# Minibinder replacements against an eL8/eL30/eS12/Gadd45 domain protein

The target is the ribosomal protein eL8/eL30/eS12/Gadd45 domain-containing protein from a Syntrophomonadaceae bacterium.

Target sequence: MGNHTAEKWRALLGFGFRSGKVITGTEATRSLLKKGQARLVWLAENASPRTQREFTQVCEENGVDWIVFSKKEILGLCTGQSPRAVLAIIDHQLARAILRVIRPDMPGK

Starting minibinder, the first working design: SLSESDFEAAYELALEFIEEGISPDEFLSYLERNLSPKEIMEFLRIFLRRLRNIVGKDFSEEEAKAIKKAFKKALKKLEEEESQ

This is the structural model for those sequences.
Amino acid sequence: MGNHTAEKWRALLGFGFRSGKVITGTEATRSLLKKGQARLVWLAENASPRTQREFTQVCEENGVDWIVFSKKEILGLCTGQSPRAVLAIIDHQLARAILRVIRPDMPGK
Amino acid sequence: SLSESDFEAAYELALEFIEEGISPDEFLSYLERNLSPKEIMEFLRIFLRRLRNIVGKDFSEEEAKAIKKAFKKALKKLEEEESQ
């Protein structure tokens, strides 16, 4: 029986990480934002309030899209790593594909 | 062979490239950086088989015609290279 309920965002995230298009961690994400290289910032739902506030504010100031979705434990699993509170997507098409699949009203716009 | 996860990712990326009006050839070049020729052939075969079910849902008939033409050409070329 084929799997018709596979989570598309997990597939995109894993593919993006293996392709070098997903960078994990708060320090790396800050650096990418300063350089104008972050296309999408992804915050875990269970990231600390301080972390969420910092990155949503920086993203808004720099006109970078951001989402709050899934938990840091799951984001870690998708990238073969320990729990990750913050990810940066540096590829335009990957960022757009993720946003389309999750289908959020982009709260940082 | 192409994992189900990698097929799903490549399919969603194809949709995004089409939405932005980026050529199918550019999409194929994007895939070449991440997938082997055999994986690309497998993706193309599955995609072309499913194309009829997704026209009108994910993209227009005109987009589907352009994609079909480019993907069939790419698949034929890869198949000829594998027969060497």
């Amino acid at each position: 029986m084929g799997n018709h309920t596979a989570e598309k965002w997990r597939a995109l995230l894993g593919f993006g990480f293996r392709s070098g298009k997903v960078i994990t961690g708060t320090e790396a994400t800050r650096s990418l934002l300063k350089k104008g290289q972050a296309r999408l910032v992804w915050l875990a739902e269970n990231a600390s309030p301080r972390t969420q506030r910092e990155f949503t504010q920086v993203c808004e100031e720099n006109g970078v899209d951001w989402i709050v979705f899934s938990k840091k434990e799951i984001l870690g699993l998708c990238t073969g790593q320990s729990p990750r509170a913050v990810l940066a997507i540096i590829d335009h098409q990957l960022a757009r594909a993720i946003l389309r699949v999750i289908r959020p009203d982009m709260p940082g716009k | 062979s192409l994992s189900e996860s990698d097929f799903e990712a490549a399919y969603e990326l194809a949709l995004e490239f089409i939405e932005e009006g980026i050529s199918p050839d550019e999409f194929l070049s994007y895939l070449e950086r991440n997938l082997s020729p055999k994986e690309i052939m497998e993706f193309l075969r599955i995609f072309l088989r499913r194309l009829r079910n997704i026209v009108g849902k994910d993209f227009s008939e005109e987009e589907a015609k352009a994609i079909k033409k480019a993907f069939k050409k790419a698949l034929k070329k890869l198949e000829e290279e594998e027969s060497q």

All structures and outcomes here are computed, so each verdict reflects a predicted interface and not a measured affinity.

## 1. L13Y

Scoring L13Y suggests much poorer binding to the target. Leu13, in binder helix 1, rests against target Phe15, Gln93 and Leu94, whereas the tyrosine mutant cannot be placed reliably. The larger, hydroxyl-bearing ring probably fits this mostly nonpolar site badly. Leu13 stays.

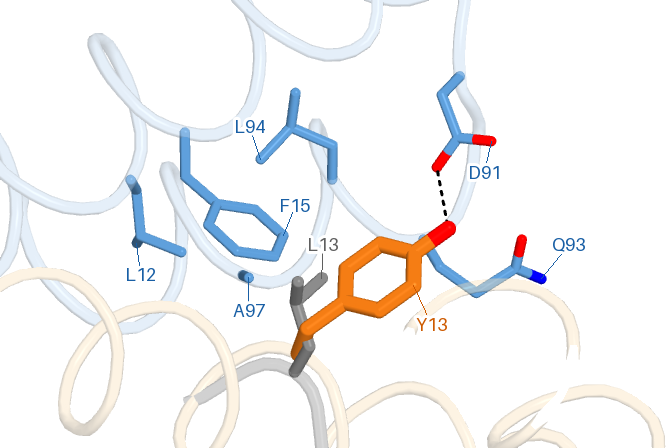
L13Y, with the old side chain gray, the new one orange, and target residues including Phe15, Gln93 and Leu94 blue. In every panel, a dashed line is a polar contact in that particular model; the text counts only contacts that most of the models share.

## 2. L13G

For L13G, the predicted verdict is strongly destabilizing for binding. No dependable binding geometry emerges. Glycine removes the side chain that meets target Phe15 and Leu94, and its flexibility may also loosen binder helix 1. The mutant is dropped.

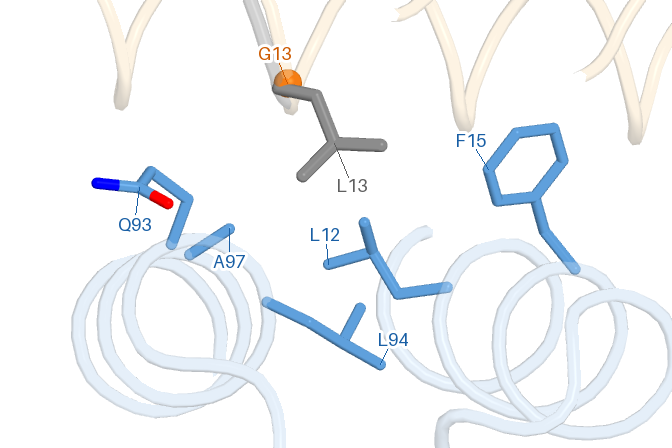
L13G laid onto the earlier design's pose, near target Leu12, Phe15 and Leu94.

## 3. L13Q

Relative to the working design, L13Q greatly weakens the modelled association, leaving the binder's placement uncertain. Glutamine is close to leucine in size but polar, which suggests that the site beside target Phe15 and Leu94 needs hydrophobic character as well as suitable volume. Leucine is retained.

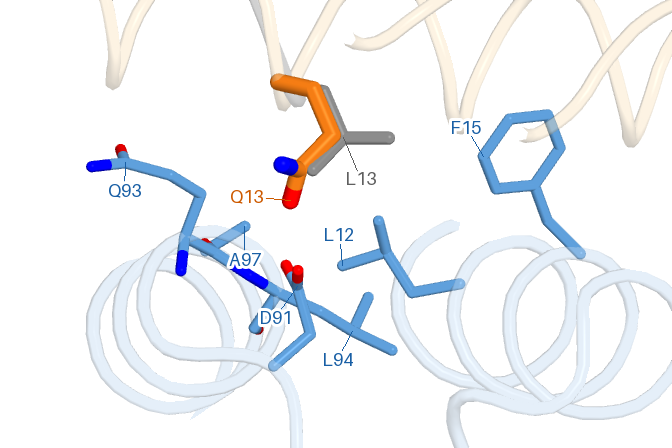
L13Q among target Phe15, Gln93, Leu94 and Ala97.

## 4. E4F+Y30R

E4F+Y30R in the binder sharply weakens predicted binding. Binder Glu4, in helix 1, has no steady target partner, while Tyr30, in helix 2, lies against target Lys21 and Asp91 and hydrogen-bonds to the latter. The mutant yields no trustworthy complex and is discarded. Trading an aromatic ring for a positive charge beside target Lys21 is a plausible cause, but neither replacement is tested alone.

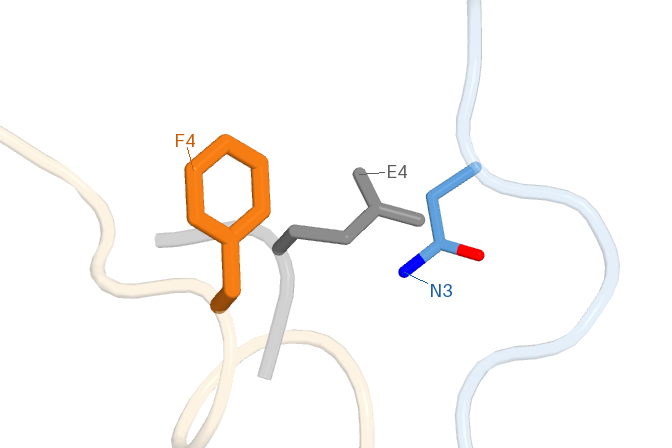
E4F laid onto the earlier design's pose, with target Asn3.

## 5. A9V+E16Q

Scoring A9V+E16Q suggests poorer binding. In binder helix 1, Val9 keeps alanine's contacts with target Ala11, Leu12 and Phe15. Binder Gln16 still meets target Arg96 and Ala97, but loses glutamate's contact with Gln93 and salt bridge to Arg100. Elsewhere, binder Glu12 leaves target Leu12, and binder Asn34 loses its hydrogen bond to target Ser19. The missing charge, valine's bulk or both could be responsible, and neither replacement is kept.

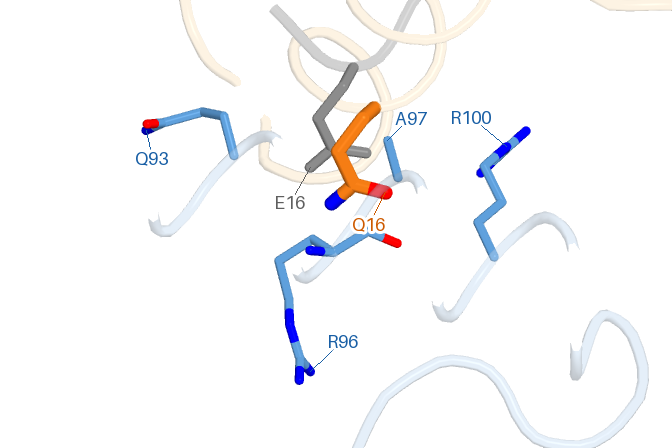
E16Q beside target Gln93, Arg96, Ala97 and Arg100.

## 6. D6S+L15Y

The computed verdict on D6S+L15Y is destabilizing for binding. Asp6, early in binder helix 1, forms a salt bridge with target Arg18, which serine reduces to a hydrogen bond. Binder Tyr15 leans on target Arg100 as leucine does. Losing the charge pair is the more visible explanation, although the tyrosine may contribute. The working design is unchanged.

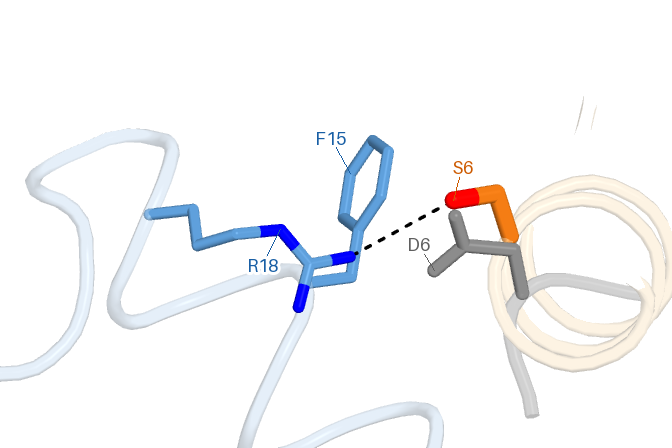
D6S with target Phe15 and Arg18.

## 7. L13K+E19A

Compared with the working design, L13K+E19A is predicted to associate far more weakly. Binder Glu19, in helix 1, only grazes target Arg100, whereas Lys13 would bring a charge to leucine's site by target Phe15 and Leu94. The mutant has no reliable placement and is set aside. The single replacements of binder Leu13 make the lysine the likelier cause, without isolating it.

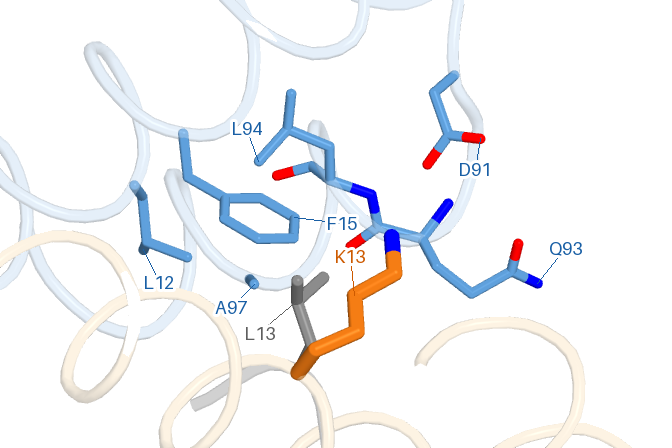
L13K laid onto the earlier design's pose, near target Phe15, Asp91 and Leu94.

## 8. I22K

I22K in the binder strengthens predicted binding. The residue sits in the loop after helix 1 and only brushes target Gln93, whether as isoleucine or lysine. Binder Leu13 gains contact with target Ala97, and binder Tyr30 with target Gln93. Hydrogen bonds from binder Glu20 to target Gln93 and from binder Asn34 to target Ser19 disappear. Lysine may suit a loop at the interface edge better, but the contacts do not clearly explain the gain. I22K joins the working design.

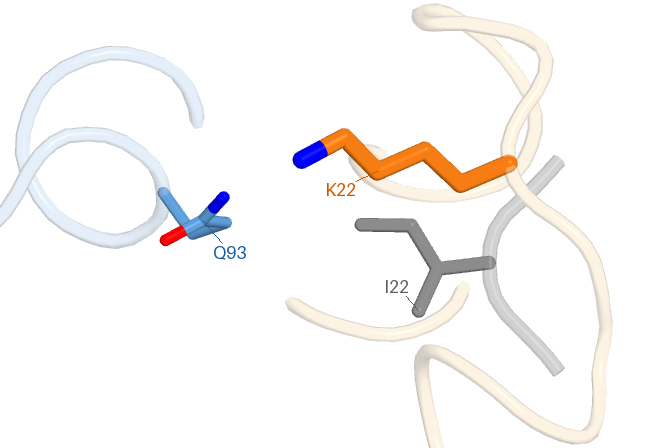
I22K next to target Gln93.

## 9. E16K+F17M

Scoring E16K+F17M points to much poorer binding. In the updated working design, Glu16 of helix 1 touches target Ala97 and forms a salt bridge with Arg96, while binder Phe17 lies against target Gln93. The mutant cannot be positioned with confidence. Lysine probably repels the target's arginines, though losing the aromatic ring may also matter. Both replacements are dropped.

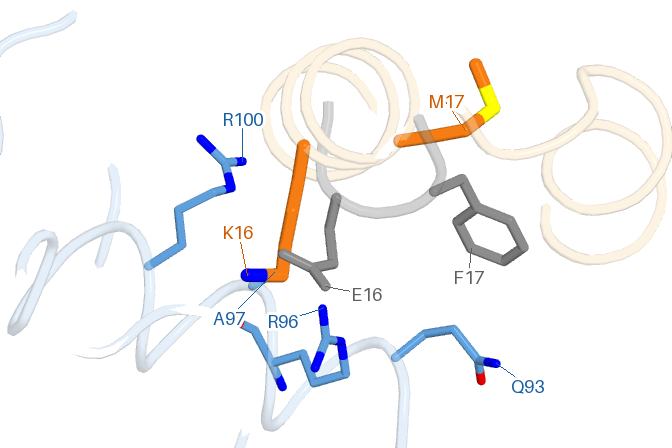
E16K+F17M laid onto the earlier design's pose, with target Gln93, Arg96 and Arg100.

## 10. E12Y+F17T

E12Y+F17T is computed to be strongly destabilizing for binding. Glu12, in binder helix 1, contacts target Lys8, Leu12 and Val101 and forms salt bridges with Lys8 and Arg100. Tyrosine retains only the packing against target Lys8 and Leu12. Binder Thr17 swaps phenylalanine's packing for a hydrogen bond to target Gln93, and binder Leu13 loses target Ala97. New contacts from binder Glu19 to target Arg100 and binder Lys22 to target Gln93 apparently cannot offset the lost charge pairing and packing. The pair is not kept.

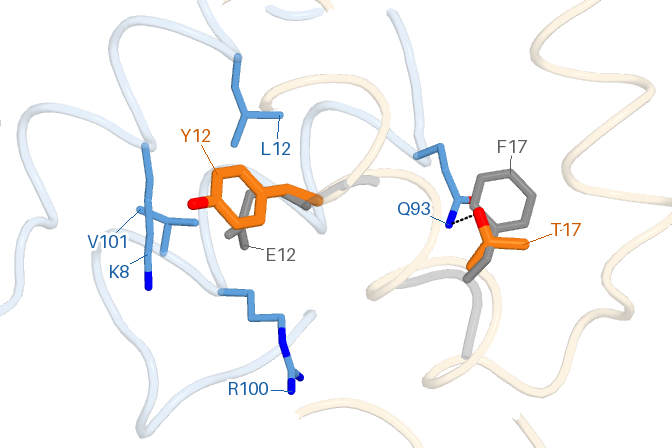
E12Y+F17T with target Lys8, Leu12, Gln93, Arg100 and Val101.

## 11. A9V+E16R

Against the working design, A9V+E16R greatly weakens the predicted association. Binder Ala9 normally nestles against target Ala11, Leu12 and Phe15, and binder Glu16 pairs with target Arg96, but this mutant has no credible placement. Valine keeps its contacts in the earlier A9V+E16Q mutant, so suspicion falls mainly on the charge reversal, although the two backgrounds differ. Neither replacement carries forward.

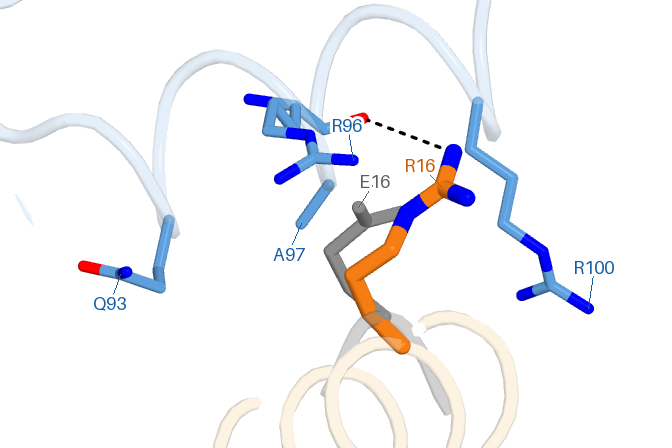
E16R near target Gln93, Arg96, Ala97 and Arg100.

## 12. E19D+E20R

E19D+E20R, late in binder helix 1, leaves predicted binding about as it is. Binder Glu19 hardly reaches target Arg96, while Asp19 forms a salt bridge with target Arg100. Binder Arg20 gives up glutamate's hydrogen bond to target His92 and salt bridge to Arg96, and stays against that arginine despite their like charges. Binder Leu13 also gains target Leu12. Gains and losses may cancel, and the working design keeps both glutamates.

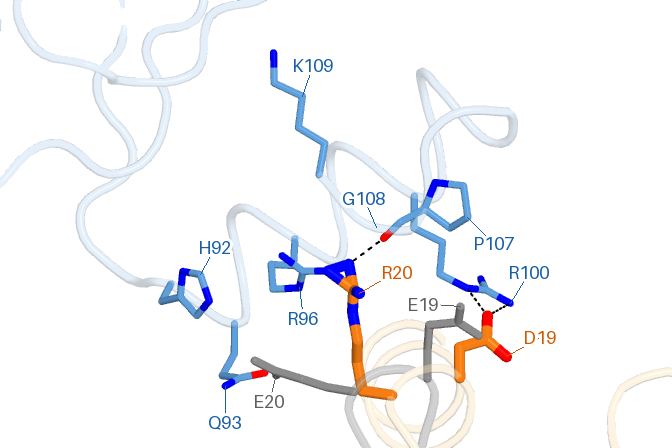
E19D+E20R with target His92, Gln93, Arg96 and Arg100.

## 13. E8S+F17P

Scoring E8S+F17P suggests far poorer binding. In binder helix 1, Ser8 removes a negative charge near target Glu7 but only skims Ala11, and Pro17 keeps little of phenylalanine's contact with target Gln93. Binder Leu13 gains target Leu12, Leu94 and a backbone hydrogen bond with Gln93. However, binder Leu13 and Glu16 both lose target Ala97, and binder Glu12 loses target Val101. Proline may distort the helix, masking any benefit from serine. The mutant is discarded.

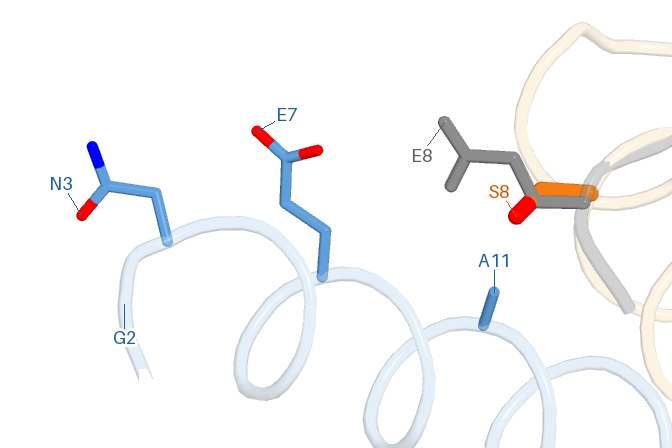
E8S near target Gly2, Asn3, Glu7 and Ala11.

## 14. A9Q+E16A

The predicted verdict for A9Q+E16A is strongly destabilizing, with no well-defined complex. Glutamine may crowd the site that binder Ala9 occupies against target Ala11, Leu12 and Phe15, while binder Ala16 cannot form a salt bridge to target Arg96. These effects cannot be separated, and both replacements are left behind.

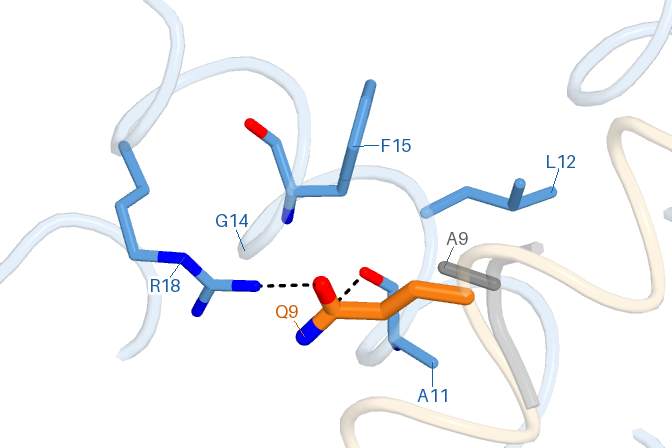
A9Q among target Ala11, Leu12, Gly14, Phe15 and Arg18.

## 15. E8L+L15K

Relative to the working design, E8L+L15K strengthens the modelled association. In binder helix 1, Glu8 sits near the like charge of target Glu7, whereas Leu8 settles against target Glu7, Lys8 and Ala11. Binder Lys15 trades leucine's packing against target Arg100 for a positive charge near target Lys8 and Arg100, which looks unfavorable. Binder Leu13 shifts from target Ala97 to Leu12, and binder Glu12 loses target Val101.

Exchanging repulsion for nonpolar contact at binder position 8 is the more plausible benefit, but no mutant isolates it. Both replacements join I22K in the working design.

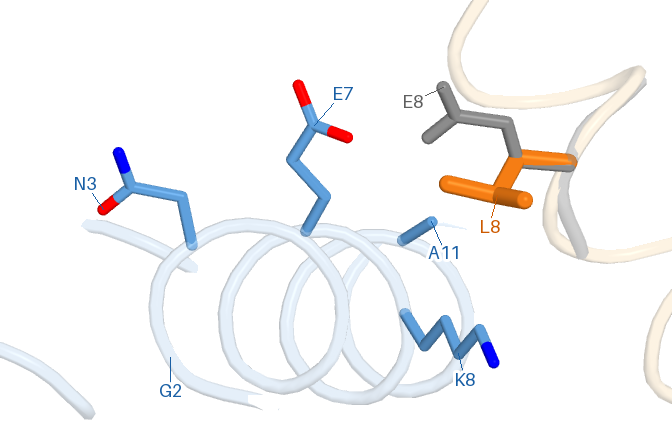
E8L beside target Glu7, Lys8 and Ala11.

## 16. A9S

A9S in binder helix 1 weakens predicted binding. Serine keeps alanine's packing against target Leu12 and Phe15 and hydrogen-bonds to the backbone of target Ala11 and Leu12, but binder Leu35, in a loop, loses target Phe15. Helical backbone groups usually have partners already, so the new bonds may not repay the cost of taking a hydroxyl out of water. Binder Ala9 stays.

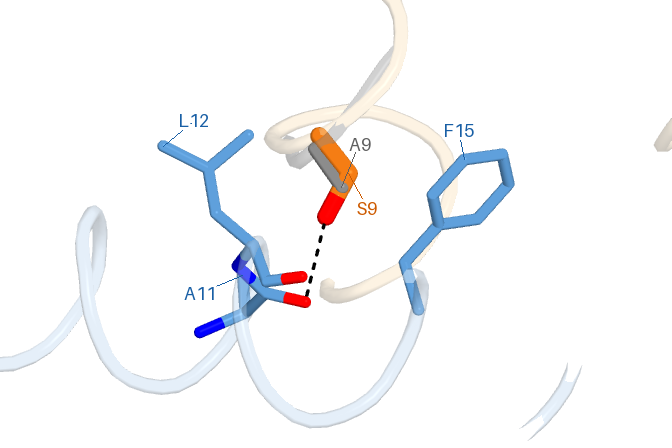
A9S against target Ala11, Leu12 and Phe15.

## 17. E80K

Scoring E80K suggests essentially unchanged binding. The position lies in binder helix 4, and neither glutamate nor lysine makes a lasting target contact there, which probably explains why this charge reversal is tolerated. It is not adopted.

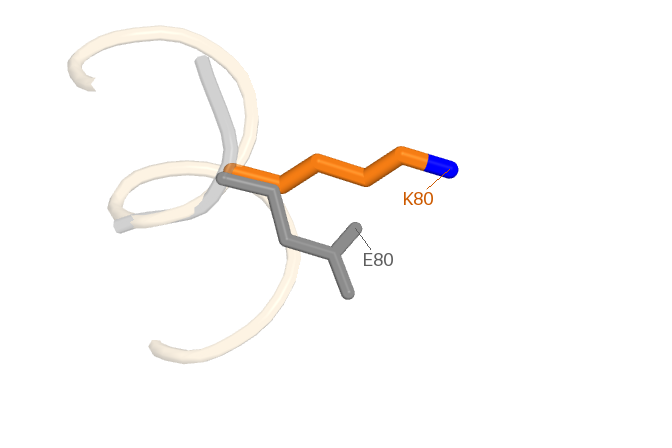
E80K, with no target residue close enough to be drawn.

## The resulting design and what the target favors

The best design overall carries E8L+L15K+I22K. Its predicted binding is far better than that of the starting design, and its interface is modelled with confidence.

Final sequence: SLSESDFLAAYELAKEFIEEGKSPDEFLSYLERNLSPKEIMEFLRIFLRRLRNIVGKDFSEEEAKAIKKAFKKALKKLEEEESQ

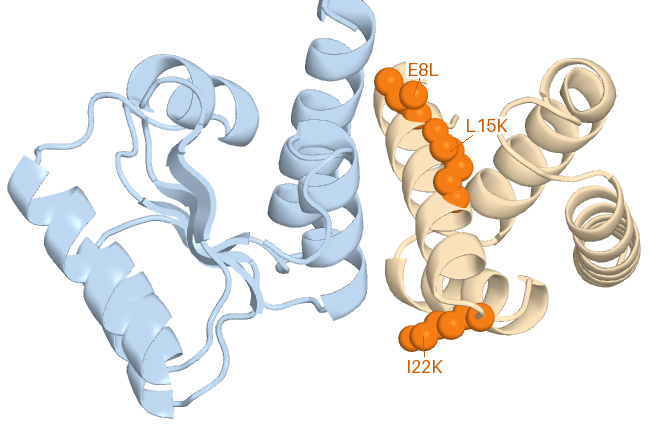
The whole final complex, with the target pale blue, the binder pale orange and the side chains that differ from the start as orange spheres.

The predictions favor a nonpolar center on binder helix 1, with a small alanine at position 9 and leucine at 13, both against target Leu12 and Phe15. Single replacements support these two choices most directly. Around them, binder Leu8 covers target Glu7, Lys8 and Ala11, and binder Phe17 meets target Gln93. Binder Tyr30 hydrogen-bonds to target Asp91, while binder Asn34 and Leu35, never varied, add contact with target Phe15.

They also favor acidic side chains at binder positions 6, 12 and 16, paired with target Arg18, Lys8 and Arg96 respectively, although this evidence comes from double mutants. The edges appear more permissive: lysine is preferred to isoleucine at binder position 22, and positive charges at 15 and 20 are tolerated alongside their accompanying replacements.

The predictions argue against glycine, tyrosine or polar side chains at binder position 13, and against serine at 9, despite its added hydrogen bonds. Less directly, they disfavor enlarging binder Ala9, removing the acids at 6, 12 or 16, giving up the aromatic rings at 17 or 30, and placing proline within helix 1.